# A helical minibinder on a PadR-type domain: a study in substitutions

The target is the Transcription regulator PadR N-terminal domain-containing protein from unclassified Thermoplasmatales.

Target sequence: MRNMEPGERKLNRGIIFFIILIMAKDGPIYGSQVANKIYEKTDGTWKPSPGSIYPALKHLEHRGFIQKYDEDGKVMYSLTKKGSVFTSKITERHSERMHMFRMMGRLWTEMMSPDEMTKFIISSTKNVTSYLNENLEKIKASMETPKEYEVFLMSCEIELEKALKLVRNERKELVEI

Starting binder: SREETIERGEEILEDLEEEFEDAFDDIEDGEDDEGEIDRWQRVFSLLDLVLFQKSMMKQYKNL

Structure prediction before any mutation:
């Protein structure tokens, strides 16, 4: 069993806090459900123990973000009013998160050689394809309506068509003699 | 060079992790006051950046 550095423990606790709040936004939750969600999201590489999950639940309860209750002998947790307001605020910062990600991506493109950039772009394109291939059924099941899923697919198609058009235009210039 | 890019990426990651740890300490030690939401938002923003940088490092190393 590998020993974790103190910083890794804080990072893992932060992930657990985040997942608890996001899951509780969708309805009441329980401890093993959180562990299973993290196991699923990490492709089976990490399943937090009860020793990690329950202290996080207790901490969030102490801060007033969640409250526990008993349902048929099972301890359940739900968002409080404070927790609901907080969770909504952390999700509404989407534009700030996207800006930070673009800045980080720009730094990487500046550090890479032209050859590495070529390999990176191809790898990233494969990753998008793999992510879609692995997750479309889960995404469909998570949507409230078939229309929501269709809008998601149309949005993906629009962005992929933009990228494809760029690549095809460059190829046309190379073959025009 | 590849080694220089890895070193720079690791330096950025270490700086982000240090900021995350500091922010995380503030929420564990913090009081239930007006700044609580902002402190938690900062923790989760830094978490996102740390995880993003880790993903980029992994992808780059696999090139």
């Amino acid at each position: 069993m590998r020993n974790m550095e103190p910083g890794e423990r804080k990072l893992n606790r932060g992930i657990i806090f985040f997942i608890i709040l996001i899951m509780a936004k969708d309805g009441p939750i329980y401890g093993s459900q959180v562990a299973n969600k993290i196991y699923e999201k990490t492709d089976g590489t990490w399943k937090p123990s009860p020793g990690s999950i329950y202290p996080a639940l207790k901490h969030l309860e102490h801060r007033g973000f969640i409250q526990k209750y008993d349902e048929d002998g099972k301890v359940m947790y739900s968002l409080t009013k404070k927790g609901s307001v907080f969770t909504s605020k952390i999700t509404e910062r989407h534009s700030e998160r996207m800006h930070m990600f673009r800045m980080m991506g720009r730094l990487w493109t500046e550090m890479m050689s032209p050859d590495e950039m070529t390999k990176f772009i191809i790898s990233s394109t494969k990753n998008v394809t793999s992510y879609l291939n692995e997750n479309l059924e889960k995404i469909k099941a998570s949507m409230e309506t078939p229309k929501e899923y269709e809008v998601f697919l149309m949005s993906c198609e629009i962005e992929l068509e933009k990228a494809l058009k760029l690549v095809r235009n460059e190829r046309k210039e190379l073959v025009e003699i | 060079s590849r080694e220089e890019t890895i070193e720079r990426g690791e330096e950025i990651l270490e700086d982000l992790e240090e900021e995350f740890e500091d922010a995380f300490d503030d929420i564990e030690d913090g009081e239930d006051d007006e700044g609580e939401i902002d402190r938690w938002q900062r923790v989760f923003s830094l978490l996102d950046l740390v995880l993003f940088q880790k993903s980029m490092m992994k992808q780059y190393k696999n090139l």

The structures and binding effects described here are all computed, and none of them is an experimental result.

## Methionine 56 to glutamine

This variant changes methionine 56, on the binder's second helix, to glutamine. It is expected to hurt badly, so the starting binder remains the incumbent. Met56 lies against the target's Trp108 and Phe120. In the variant the whole modelled pose shifts: Gln56 instead meets the target's Ser155 and Ile158, with a hydrogen bond to Ser155, and the binder's Thr5 and Arg8 lose their contacts with Trp108 and Met111. A likely reason is that a polar amide is a poor replacement for a greasy side chain between two aromatic rings.

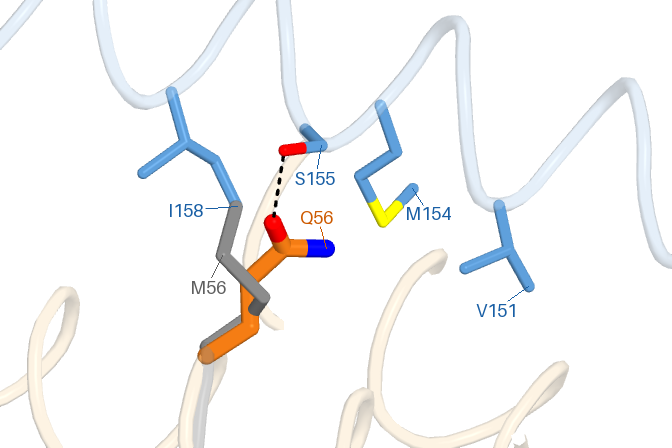
Methionine 56 to glutamine, with the old binder laid onto the new pose: old side chain gray, new one orange, and the target's Val151, Met154, Ser155 and Ile158 blue. These views use one predicted model apiece and draw its polar contacts as dashes; a bond that most other predictions lack is treated as absent in the text.

## Leucine 16 to methionine

Here leucine 16, on the first helix, becomes methionine. The substitution is expected to make little difference, and the incumbent stays. Leu16 only grazes the target's Met104, whereas Met16 rests firmly against it. Elsewhere, the binder's Ile27 loses its contact with the target's Phe17. Swapping one nonpolar side chain for another of similar size probably changes too little to matter, and the contact gained is offset by one lost.

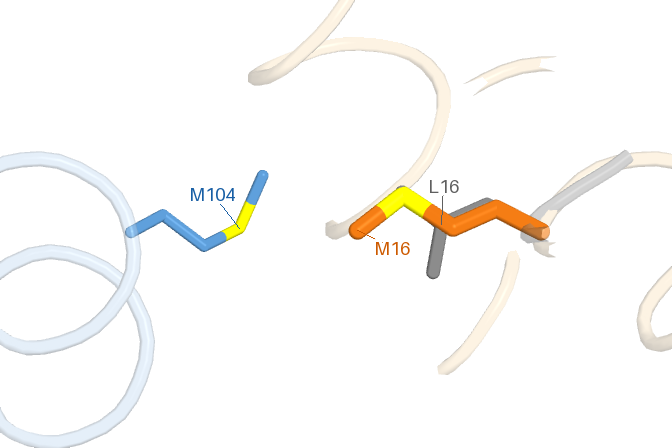
Leucine 16 to methionine, beside the target's Met104.

## Phenylalanine 20 to tyrosine, tyrosine 60 to phenylalanine

Two substitutions come together: phenylalanine 20 to tyrosine on the first helix, and tyrosine 60 to phenylalanine near the end of the second. The pair is expected to help, and this variant becomes the incumbent. Tyr20 keeps the contacts of Phe20 with the target's Lys10 and Leu11, and its side chain adds a hydrogen bond to the backbone of Lys10. Phe60 still covers the target's Trp108, Met112 and Glu116 but gives up a hydrogen bond to Glu116. The binder's Thr5 now makes one to that same glutamate. The hydroxyl may simply be more useful at 20 than at 60, though the pair does not show which change matters.

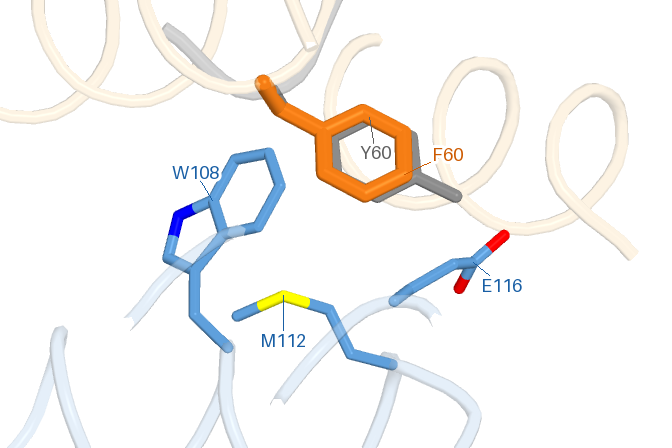
Tyrosine 60 to phenylalanine, beside the target's Trp108, Met112 and Glu116.

## Glutamate 28 to glutamine, phenylalanine 52 to isoleucine

This variant combines glutamate 28 to glutamine, late in the first helix, with phenylalanine 52 to isoleucine in the second. Together they are expected to leave binding about the same, and neither is kept. Glu28 forms a salt bridge with the target's Arg13; the uncharged Gln28 cannot, and touches its surroundings only lightly. Ile52 holds the contacts of Phe52 with the target's Phe101 and Met104 and adds Met100. The retained nonpolar contact may make up for the lost charge pair, but the two effects cannot be separated.

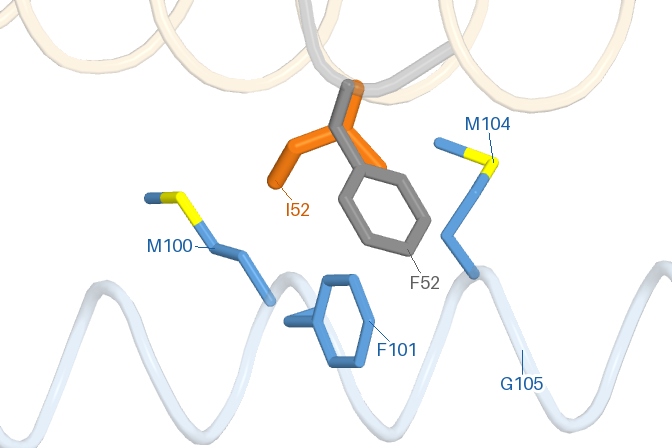
Phenylalanine 52 to isoleucine, beside the target's Met100, Phe101, Met104 and Gly105.

## Leucine 47 to glutamate, glutamine 59 to methionine

Both changes fall on the second helix: leucine 47 to glutamate and glutamine 59 to methionine. The variant is expected to hurt, and the incumbent is unchanged. Leu47 sits on the target's Leu11 and Ile15. Glu47 stays in the same place, also reaching Gly14, but brings a negative charge to a nonpolar patch. Met59 keeps contact with the target's Phe120 while losing the hydrogen bond that Gln59 makes to Ser124. Each change plausibly sets polarity against its surroundings, and the share of each is unknown.

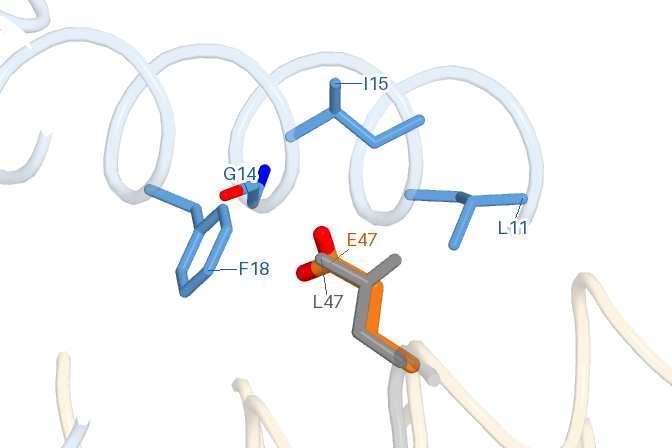
Leucine 47 to glutamate, beside the target's Leu11, Gly14, Ile15 and Phe18.

## Tyrosine 20 to tryptophan, glutamine 53 to alanine

Tyrosine 20 becomes tryptophan and, on the second helix, glutamine 53 becomes alanine. This pair is expected to hurt badly and is not carried forward. Trp20 still covers the target's Lys10 and Leu11 and spreads to Gly14, but the hydrogen bond to the backbone of Lys10 is gone. Ala53 is too short to keep any steady contact, where Gln53 lies against the target's Met104 and Trp108 and hydrogen-bonds to Trp108. Lost hydrogen bonds at both sites may contribute, but this variant alone cannot divide the blame.

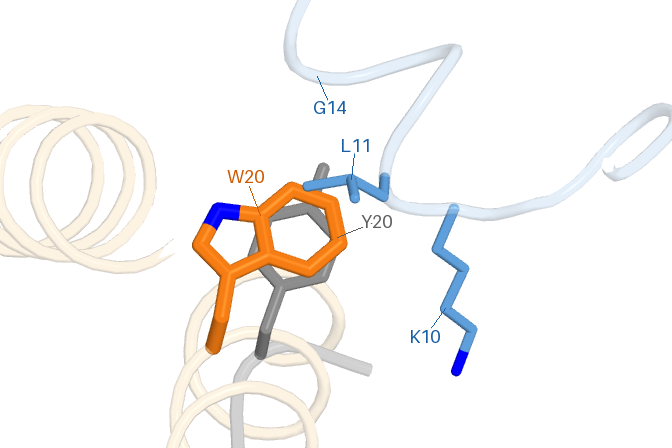
Tyrosine 20 to tryptophan, beside the target's Lys10, Leu11 and Gly14.

## Tryptophan 40 to phenylalanine, glutamine 53 to phenylalanine

This variant places phenylalanine at two points on the second helix, replacing tryptophan 40 and glutamine 53. It is expected to hurt, so the incumbent holds. Trp40 fills a pocket formed by the target's Phe17, His59, Leu60, Phe65 and Phe86; the smaller Phe40 no longer reaches Phe17 or His59. Phe53 keeps the contacts with the target's Met104 and Trp108 but loses the hydrogen bond to Trp108. Reduced filling of the pocket around residue 40 is a plausible cause, though the change at 53 may also count.

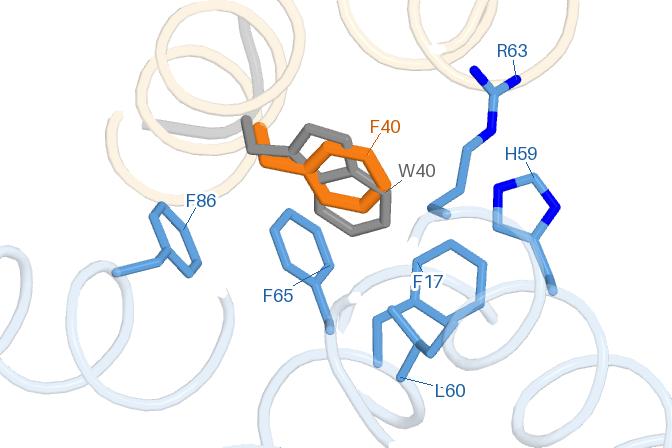
Tryptophan 40 to phenylalanine, beside the target's Phe17, His59, Leu60, Arg63, Phe65 and Phe86.

## Glutamine 41 to glutamate, serine 45 to aspartate

Two neighbouring positions on the second helix turn acidic: glutamine 41 to glutamate and serine 45 to aspartate. The pair is expected to help, and this variant becomes the new incumbent. Gln41 only skims the target's Phe86, Lys89, Ile90 and Arg93; Glu41 settles against Phe86. Ser45 hydrogen-bonds to Arg93, whereas Asp45 forms a salt bridge with it and also touches Met100. The target is basic here, so added negative charge is a reasonable explanation, shared between the two substitutions.

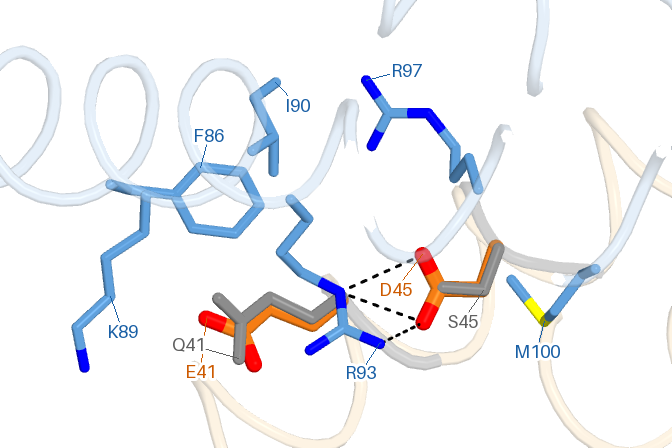
Glutamine 41 to glutamate and serine 45 to aspartate, beside the target's Phe86, Lys89, Ile90, Arg93, Arg97 and Met100.

## Phenylalanine 24 to methionine, aspartate 32 to threonine

Phenylalanine 24, on the first helix, becomes methionine, and aspartate 32, in the loop between the helices, becomes threonine. The variant is expected to perform about as well as the incumbent, which stays. Met24 keeps contact with the target's Arg13 and Phe17 and trades Lys10 for Gly14. Thr32 gives up a salt bridge with the target's Lys82 but gains a hydrogen bond to Arg63. Each site exchanges one contact for another, which fits the neutral prediction.

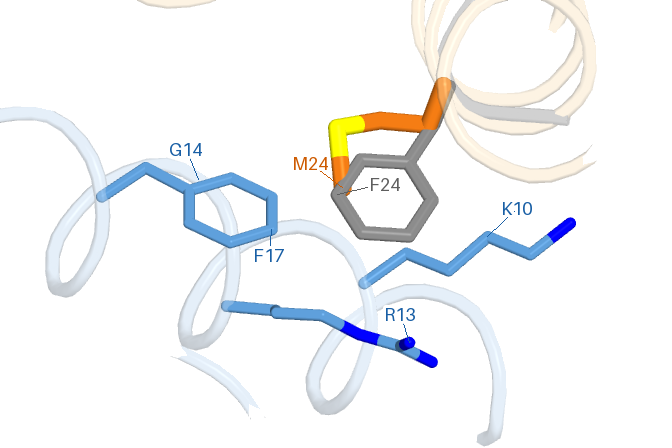
Phenylalanine 24 to methionine, beside the target's Lys10, Arg13, Gly14 and Phe17.

## Tyrosine 20 to tryptophan, alone

Tyrosine 20 to tryptophan returns, now without a partner. It is expected to hurt badly, and the incumbent keeps its tyrosine. As before, Trp20 covers the target's Lys10, Leu11 and Gly14 but makes no hydrogen bond to the backbone of Lys10. This variant shows that the change at 20 is enough by itself for a large predicted loss. The bulkier ring system, the missing hydrogen bond, or both may be responsible; greater contact area evidently does not compensate.

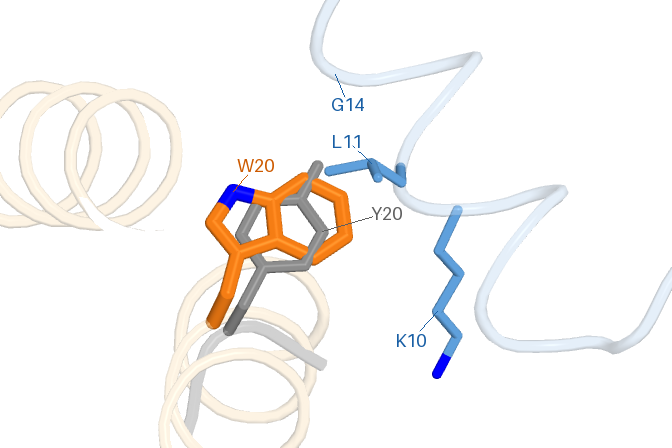
Tyrosine 20 to tryptophan as a single change, beside the target's Lys10, Leu11 and Gly14.

## Aspartate 45 to valine, aspartate 48 to lysine

Two acids on the second helix are replaced: aspartate 45 by valine and aspartate 48 by lysine. The result is expected to be nearly level with the incumbent, which is retained. Val45 loses the salt bridge with the target's Arg93 but rests on Arg97 and Met100. Lys48 gives up a salt bridge with Arg97, lies against Phe18 and hydrogen-bonds to the backbone of Ile90. Losing two acids beside a basic surface might be expected to cost more. One possible reason it does not is that the binder's Glu41 now pairs with Arg97.

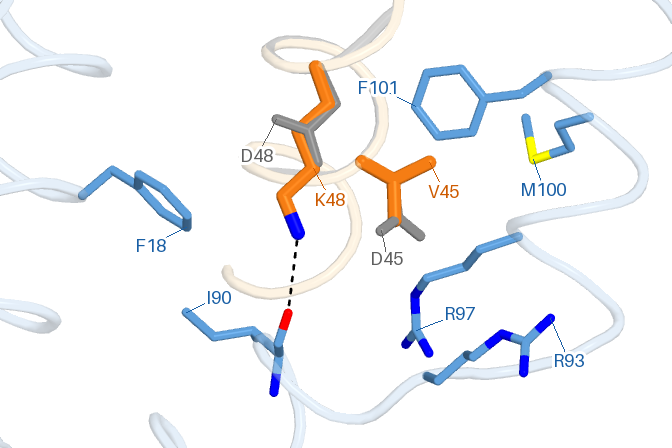
Aspartate 45 to valine and aspartate 48 to lysine, beside the target's Phe18, Ile90, Arg93, Arg97, Met100 and Phe101.

## Glycine 30 to alanine

Glycine 30, in the loop between the helices, becomes alanine. This single change is expected to hurt, and the glycine stays. Gly30 itself hardly meets the target, brushing only Arg63, and Ala30 has no steady contact. The larger changes are nearby: the binder's Glu28 and Asp32 lose salt bridges with the target's Arg13 and Lys82, and Glu31 loses a backbone hydrogen bond to Arg63, while Asp33 picks up Lys82. Perhaps the loop needs glycine's flexibility to present its neighbours.

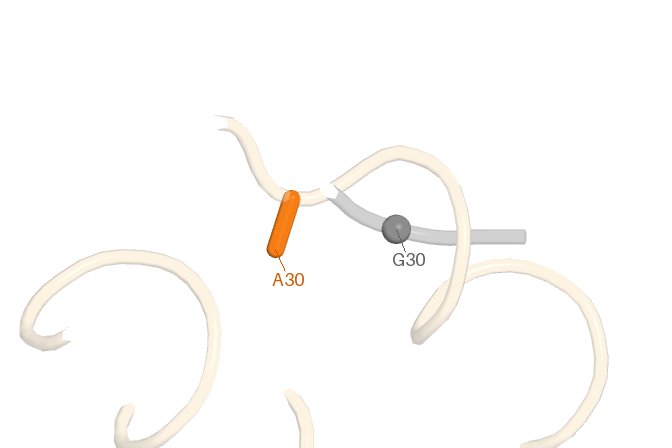
Glycine 30 to alanine, with the old binder laid onto the new pose and no target residue close enough to be drawn.

## Valine 43 to alanine

Valine 43, on the second helix, is trimmed to alanine. The substitution is expected to help, and this variant takes over as the incumbent. Val43 has no steady contact with the target, and Ala43 only skims Phe18. The differences lie around it: the binder's Trp40 now reaches Phe18, Phe24 reaches Gly14, and Asp38 forms a salt bridge with Lys89, while Phe44 gives up Phe17 and Leu21. A smaller side chain may let its neighbours settle better, though the contacts do not prove it.

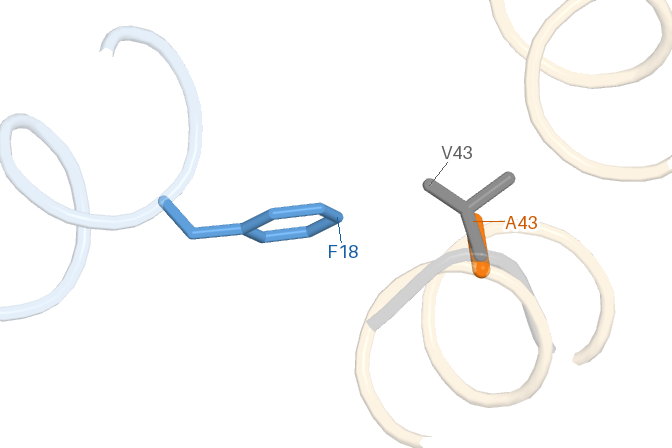
Valine 43 to alanine, beside the target's Phe18.

## Tyrosine 20 to arginine

Tyrosine 20 now changes to arginine. The variant is expected to hurt badly and is set aside. Arg20 hydrogen-bonds to the backbone of the target's Gly7 and Lys10 and still touches Leu11, but no longer covers the side of Lys10. The binder's Phe24 also loses Lys10 and Arg13. A hydrogen bond is therefore not sufficient at this position; placing a positive charge near the target's lysine, in place of a neutral ring, is a likely drawback.

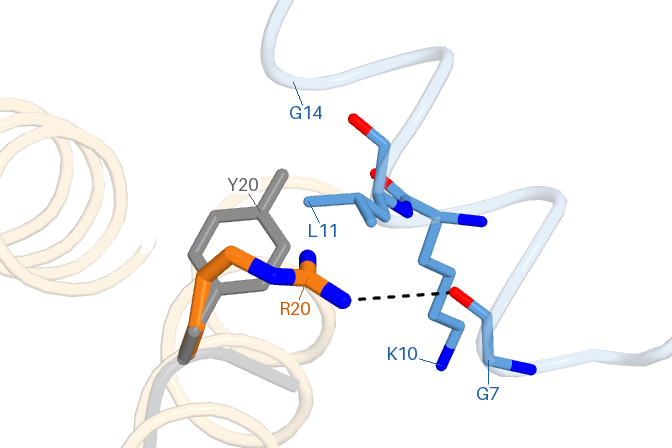
Tyrosine 20 to arginine, beside the target's Gly7, Lys10, Leu11 and Gly14.

## Leucine 49 to arginine, leucine 51 to phenylalanine

On the second helix, leucine 49 becomes arginine and leucine 51 becomes phenylalanine. Little change is expected, and the incumbent remains. Arg49 keeps the target's Met100 and Met104 but loses Phe101; Phe51 keeps Ile15 but loses Leu11. The binder's Asp45 also loses its salt bridge with Arg93. These losses suggest a poorer result than the one predicted, and the contacts do not explain the difference.

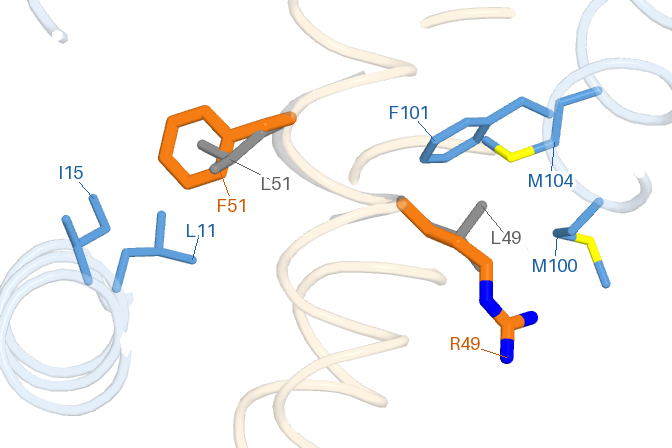
Leucine 49 to arginine and leucine 51 to phenylalanine, beside the target's Leu11, Ile15, Met100, Phe101 and Met104.

## Valine 50 to tryptophan

Valine 50, also on the second helix, becomes tryptophan. It is expected to bring no clear change, and valine is kept. Val50 makes only slight contact with the target's Leu11, while Trp50 lies fully against it. In exchange, the binder's Leu47 and Lys54 lose that same leucine, and Leu51 loses Ile15. The large ring probably takes over surface that its neighbours already cover.

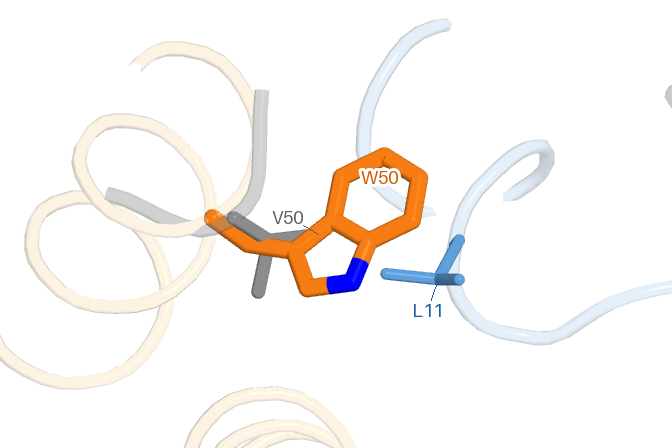
Valine 50 to tryptophan, beside the target's Leu11.

## Methionine 56 to tryptophan, glutamine 59 to serine

Methionine 56 becomes tryptophan and glutamine 59 becomes serine, both on the second helix. The pair is expected to hurt, and the incumbent is unchanged. Trp56 retains the target's Trp108 and Phe120 and adds Gly105. Ser59 loses all steady contact, including Phe120 and the hydrogen bonds that Gln59 makes to Ser123 and Ser124. The short serine probably cannot reach them, but a cost from the bulky tryptophan cannot be excluded.

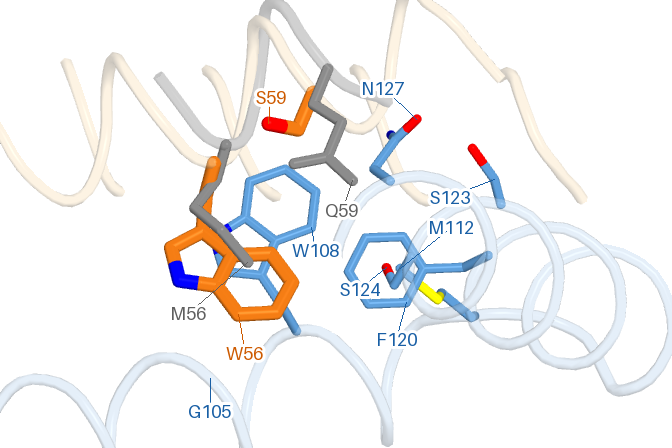
Methionine 56 to tryptophan and glutamine 59 to serine, beside the target's Gly105, Trp108, Met112, Phe120, Ser123, Ser124 and Asn127.

## The overall best design

The best design is the variant with alanine 43. It differs from the starting binder by Tyr20, Phe60, Glu41, Asp45 and Ala43, and is expected to bind far better than that starting point.

Final binder: SREETIERGEEILEDLEEEYEDAFDDIEDGEDDEGEIDRWERAFDLLDLVLFQKSMMKQFKNL

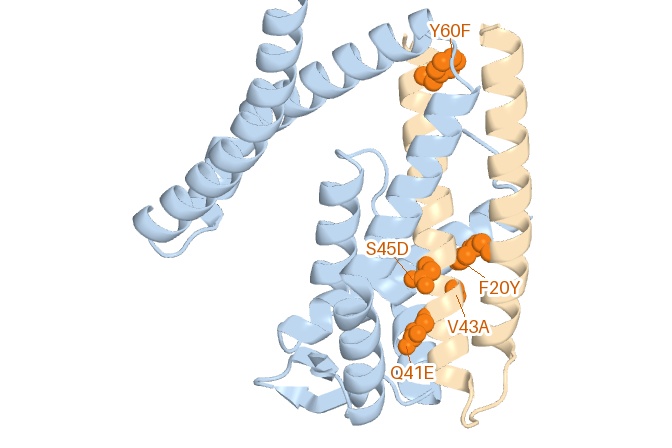
The whole final complex, with the target pale blue, the binder pale orange, and the side chains that differ from the start shown as orange spheres.

## What this target wants from a binder

The predictions favor two helices that set nonpolar and aromatic side chains into the target's greasy groove, with acids facing its basic rim.

Position 20 gives the clearest lesson. Tyrosine suits the site by the target's Lys10 and Leu11, while tryptophan and arginine are each predicted to be much worse. Its advantage over phenylalanine is less certain, because that change came with the one at 60, where phenylalanine is acceptable against Trp108 and Met112.

Position 56 calls for a medium-sized nonpolar side chain against Trp108 and Phe120. Glutamine there is strongly disfavored; tryptophan is doubtful, having been tried only alongside serine 59. Position 40 probably wants the full size of tryptophan, and 47 a nonpolar residue such as leucine. At 59, glutamine's reach and hydrogen bonds look useful. All three inferences rest on paired changes.

Acids at 41 and 45 are favored as a pair near Lys89 and Arg93, but aspartate 45 does not look indispensable, since valine there, together with lysine 48, is predicted to cost little. Positions without much direct contact still matter: keep glycine at 30 and a small alanine at 43.

Leucine 16 and valine 50 tolerate the single changes tried, so extra bulk or contact there promises little. Above all, avoid charge in the greasy groove, positive charge beside Lys10, and the assumption that a larger side chain or one more contact means stronger predicted binding.